Student: The target is a tetracycline repressor-like C-terminal domain-containing protein from Amycolatopsis.

Target sequence: MPDSGTLRDDLLAYATSLAKYLTSPAGNALDRTLASAGDDPITQQLRDQYWDARYAQPGQIAAWAVKRGELPEATDPRFVLELLVAPPHFRIVLTREPLDPDLPARIVDALLHGLLPAADGPPRSRLS

Starting minibinder: EDVLDRIRKILEGDPDEAKKQIYERFDLDLDDEDYEVLKAFVDDAEDEDFSDDEMRAVLAFVIHVLKRRR

Tutor: All structures and effects here are computational predictions, and none is confirmed by experiment.

Student: What happens when the binder takes E54R, L66A and R69W together?

Tutor: The predicted effect is strongly negative. Binder E54 rests against target A53, while L66 and R69 only graze the target near T33. Afterwards the model cannot place the binder reliably. The new arginine might be repelled by the target's own R54, but no single substitution can be blamed.

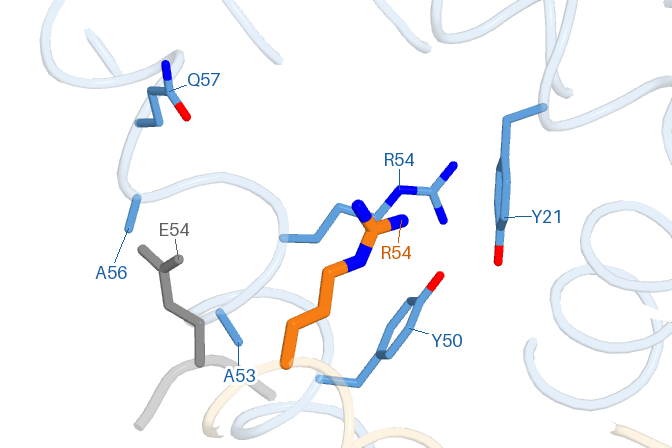
Binder E54R near target A53 and R54, with the old side chain gray, the new one orange and target residues blue. These views use one predicted model apiece and draw its polar contacts as dashes; the text follows the consensus of the predictions, so the two can differ.

Student: What about F61I, in the binder's fourth helix?

Tutor: It is expected to reduce affinity sharply. F61 nestles among target L34, A37, L46, R47 and Y50, and isoleucine leaves no dependable binding pose. A smaller, beta-branched side chain probably cannot fill the space of the flat ring.

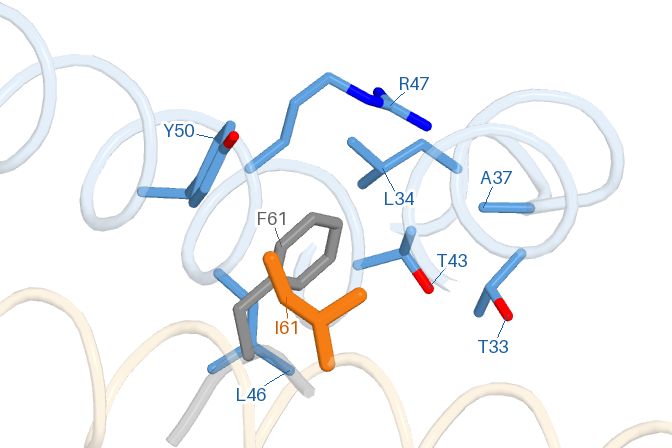
Binder F61I among target L34, A37, L46, R47 and Y50.

Student: And D44E, in the third helix?

Tutor: This candidate is a better predicted binder. D44 only brushes target Y21, whereas E44 lies against target A26. Glutamate keeps the charge while plausibly adding reach and suiting a helix better. This becomes the working design.

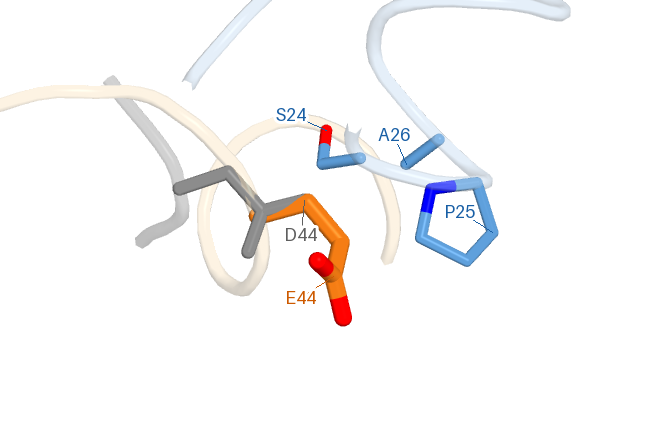
Binder D44E beside target S24, P25 and A26.

Student: How does V65P fare?

Tutor: It is computed to be highly unfavorable. V65 sits against target T33, L34 and A37, and with proline no trustworthy pose emerges. Proline lacks the backbone NH needed for helical hydrogen bonding, so it likely distorts the fourth helix.

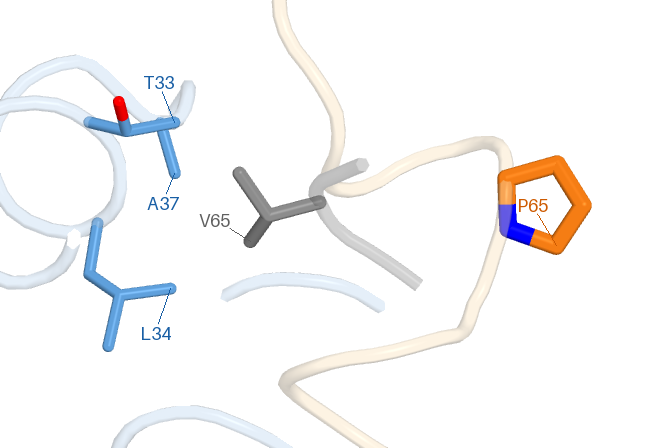
Binder V65P, overlaid on the earlier pose, near target T33, L34 and A37.

Student: What does E46L do in the third helix?

Tutor: The predicted effect is about neutral. E46 leans on target Y21, while leucine makes no lasting contact. Binder E44 also leaves target A26, and binder R69 leaves target T33. These contacts seem dispensable, and the working design stays.

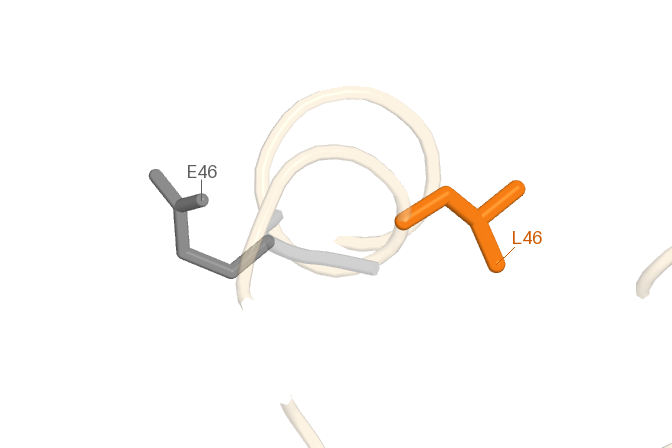
Binder E46L, with no target residue close enough to draw.

Student: And E46R at the same position?

Tutor: That is a poorer predicted binder. Again the contact with target Y21 goes, as does that of binder E44 with target A26. Leucine loses these without penalty, so contacts don't explain the difference. The charge reversal may matter.

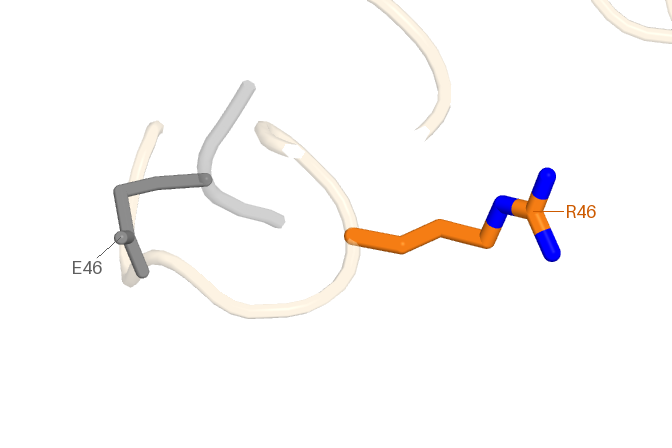
Binder E46R, with no target residue near enough to show.

Student: Suppose we combine E44K, D49N and F61L?

Tutor: The combination is computed to be unfavorable. K44 gives up target A26 and only skims S24, and N49, in a loop, lets go of target Q57. L61 keeps target L34, L46 and Y50 but loses A37 and R47. Any of these could contribute.

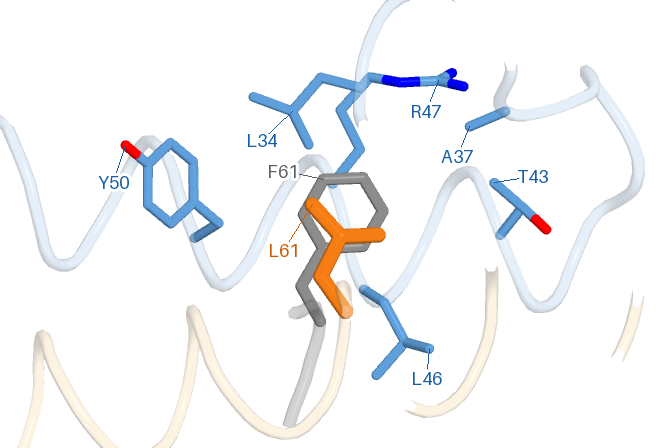
Binder F61L among target L34, A37, L46, R47 and Y50.

Student: What about E48Y, in the third helix?

Tutor: It is expected to enhance affinity. E48 forms a salt bridge with target R54, whereas tyrosine lies against target K20 and Y21. Binder F41 and F50 also gain Y21, and binder V37 reaches target A29, though some contacts fade, including that of binder E44 with target A26. Clustering rings around Y21 seems worth more than the salt bridge. Y48 joins E44 in the working design.

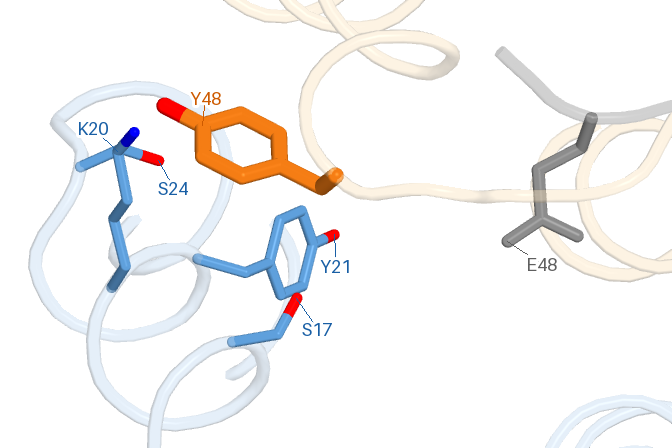
Binder E48Y beside target S17, K20, Y21 and S24.

Student: How do V37W, D49G and H64N do together?

Tutor: They give a much poorer predicted binder. W37, in the third helix, hydrogen-bonds to the backbone of target A26 but loses valine's contact with L30. G49 hardly touches the target, and N64 keeps the hydrogen bond to target T43 while losing I42. Binder F41 and V62 also leave target L30, and binder F61 leaves target Y50. Disturbed hydrophobic packing is a plausible cause, though the substitutions are not separated here.

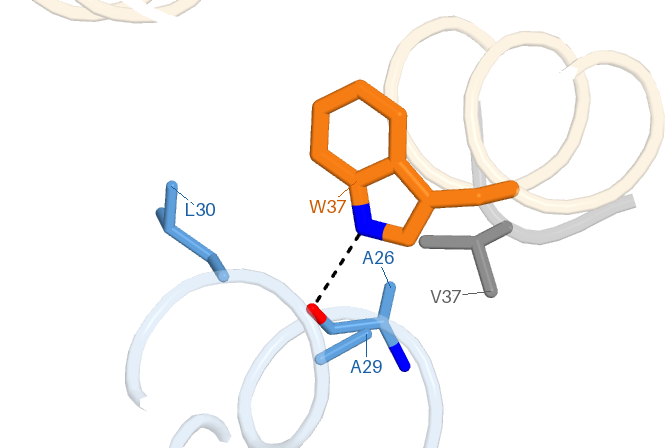
Binder V37W near target A26, A29 and L30.

Student: What is the effect of V65Y?

Tutor: The predicted effect is very negative. In the working design V65 only grazes target T33, L34 and A37. Tyrosine presses on T33 and A37, but binder V37 loses target A29 and L30, and binder F41 loses target Y21. The large ring may wedge the third helix out of position.

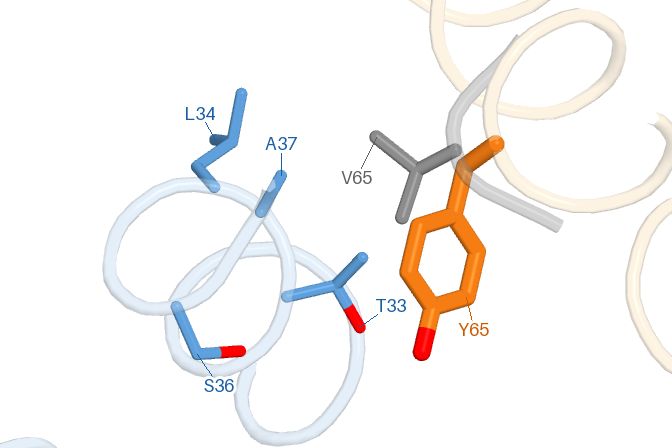
Binder V65Y beside target T33, L34 and A37.

Student: And V37W by itself?

Tutor: It is expected to reduce affinity greatly. Tryptophan touches target A29 and L30, just as valine does. Binder V58 gains target L30, but binder F41 and V62 lose it, and binder F61 loses target Y50. The same losses appear with D49G and H64N present, suggesting that the indole crowds its neighbors in this setting.

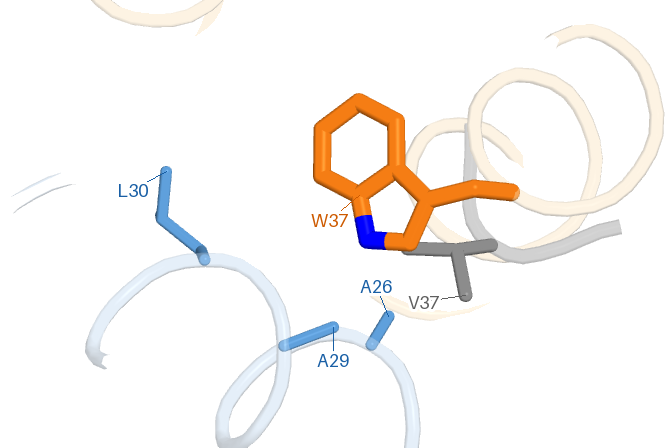
Binder V37W against target A26, A29 and L30.

Student: What if V37W comes with F41L and L66I?

Tutor: That candidate is computed to be favorable. W37 now spreads across target A26, A29, L30 and T33 and hydrogen-bonds to the A26 backbone. L41 gives up phenylalanine's contact with target Y21, but holds L30 and adds A26. I66 has no stable contact. Binder Y48 gains a hydrogen bond to target S24, although binder F61 loses target R47 and Y50. The smaller leucine may make room for tryptophan, but neither F41L nor L66I is tested alone. All three enter the working design.

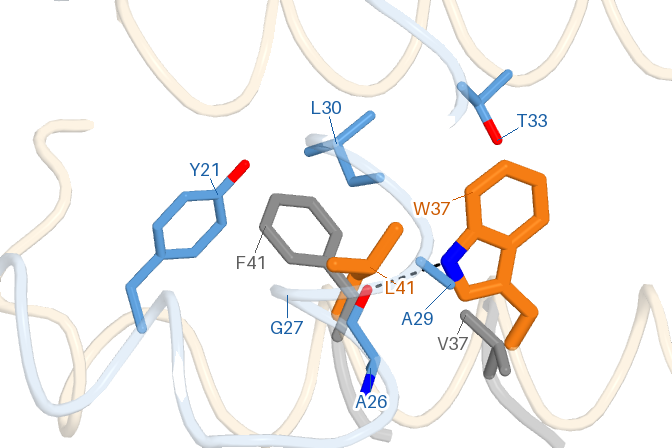
Binder V37W and F41L near target Y21, A26, A29, L30 and T33.

Student: How about E17L, A45G and H64N?

Tutor: Their predicted effect is negative. Binder positions 17 and 45, in the second and third helices, make no consistent target contact before or after. N64 still hydrogen-bonds to target T43 and touches L46, but loses histidine's packing on I42 and T43. That thinner packing could be responsible, as could glycine loosening the third helix.

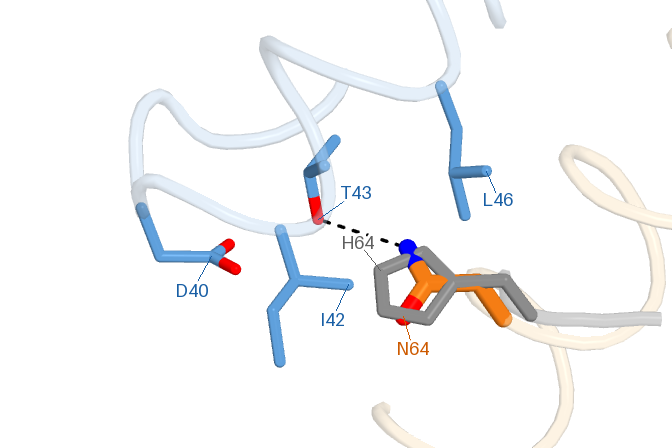
Binder H64N near target I42, T43 and L46.

Student: And D49G with V58S and R68K?

Tutor: This set is computed to be strongly unfavorable. G49 loses aspartate's faint contacts, and S58 keeps target Y50 but drops L30. K68 preserves the salt bridge to target D40, without arginine's hydrogen bond to T43. Binder W37 also slips from target A26 and L30 toward R32, where binder E33 forms a salt bridge. That new pairing apparently cannot offset the losses.

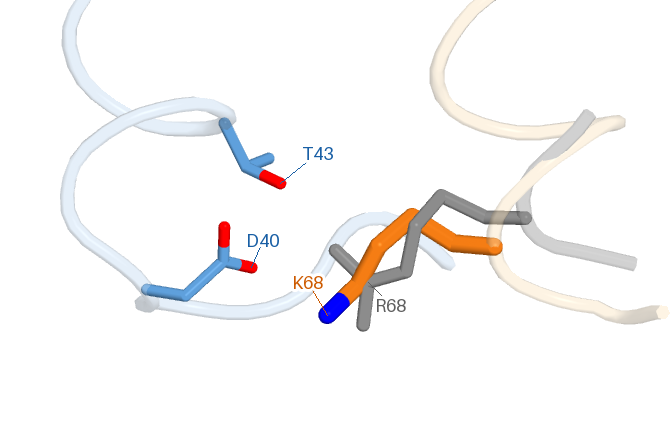
Binder R68K beside target D40 and T43.

Student: What does V58S do alone?

Tutor: It is expected to reduce affinity. Valine, in the fourth helix, fits against target L30 and Y50, which serine scarcely reaches. Binder Y48 also loses target S24, which hydrogen-bonds to binder E44 instead. A small polar group seems ill suited to this hydrophobic spot. The drop is smaller than with D49G and R68K added, so one or both probably cost something too.

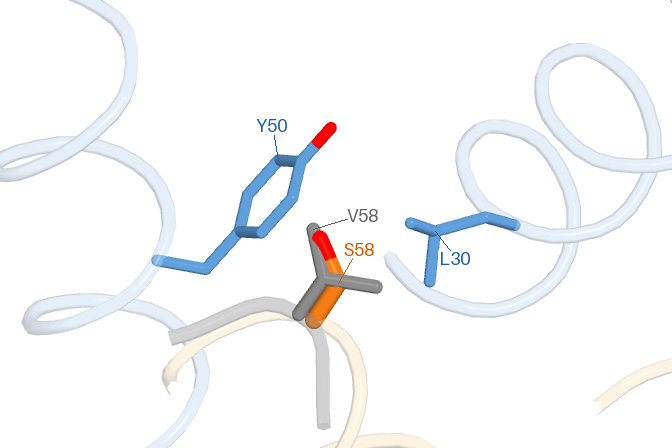
Binder V58S near target L30 and Y50.

Student: What about F50W, in the loop between the third and fourth helices?

Tutor: The result is a far poorer predicted binder. F50 touches both target Y21 and R54, while tryptophan keeps only R54. Binder Y48 also loses packing on target S24, and binder A57 on target Y50. The larger ring probably does not fit beside Y21.

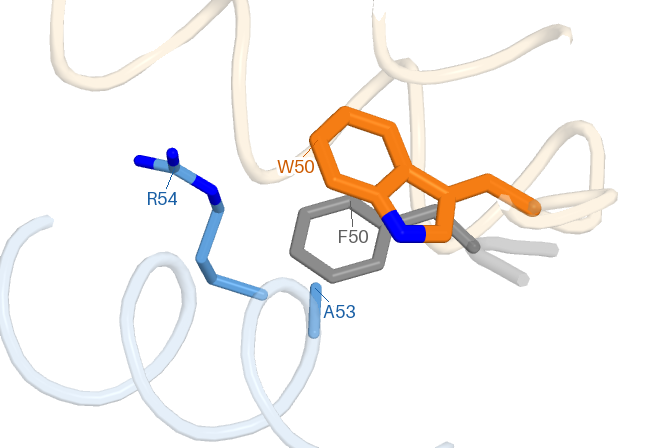
Binder F50W near target A53 and R54.

Student: How does Y48V turn out?

Tutor: It is computed to be very unfavorable. Y48 lies on target Y21 and S24, hydrogen-bonding to S24 and the backbone of G27. Valine touches target K20 and Y21 and makes a backbone hydrogen bond to S17, but loses both of tyrosine's bonds. The site appears to reward a long aromatic side chain with a polar tip.

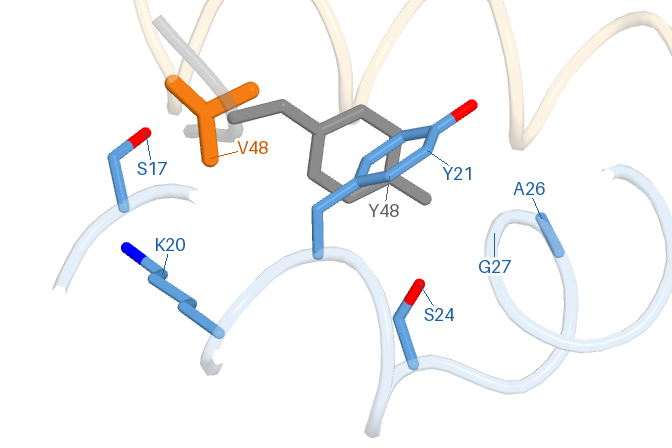
Binder Y48V among target S17, K20, Y21, S24 and G27.

Student: And H64F?

Tutor: Predicted affinity is essentially unchanged. Phenylalanine covers target I42, T43 and L46 as histidine does, without the hydrogen bond to T43, and binder F61 loses target L46. Ring packing may therefore matter more here than that bond. The working design keeps H64.

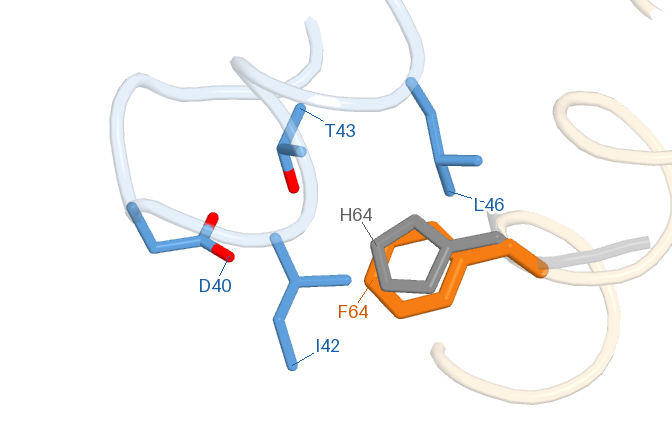
Binder H64F against target I42, T43 and L46.

Student: Which design is best overall?

Tutor: The one carrying V37W, F41L, D44E, E48Y and L66I. It is a far better predicted binder than the starting design, with a confidently modelled interface.

Its sequence is: EDVLDRIRKILEGDPDEAKKQIYERFDLDLDDEDYEWLKALVDEAEDYDFSDDEMRAVLAFVIHVIKRRR

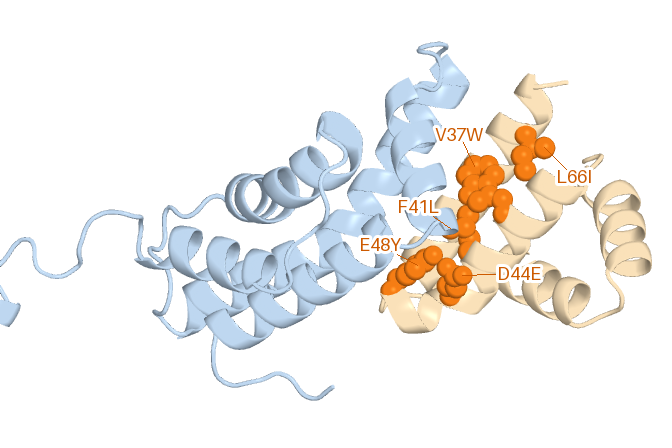
The final complex, with the target pale blue, the binder pale orange and side chains that differ from the start as orange spheres.

Student: So what does this target want from a binder?

Tutor: The predictions favor a hydrophobic core supplied by the binder's third and fourth helices. Binder 61 does best as phenylalanine, against target L30, T33, L34, A37 and L46. Binder 58 suits a nonpolar residue such as valine, between target L30 and Y50, and binder 65 a compact one beside target T33. Tryptophan at binder 37 covers target A26, A29, L30 and T33, but is favored only alongside L41 and I66.

Around target Y21, the predictions favor binder Y48, whose hydroxyl can reach target S24 and G27, and binder F50, with glutamate preferred to aspartate at binder 44. Toward the other end, either histidine or phenylalanine at binder 64 covers target I42, T43 and L46. Binder R68 pairs with target D40 and binder E54 with target R54, though neither is tested alone.

They disfavor proline or tyrosine at binder 65, isoleucine at 61, serine at 58, tryptophan at 50, valine at 48 and arginine at 46. Added bulk seems to pay only where neighboring side chains can keep their own hold on the target.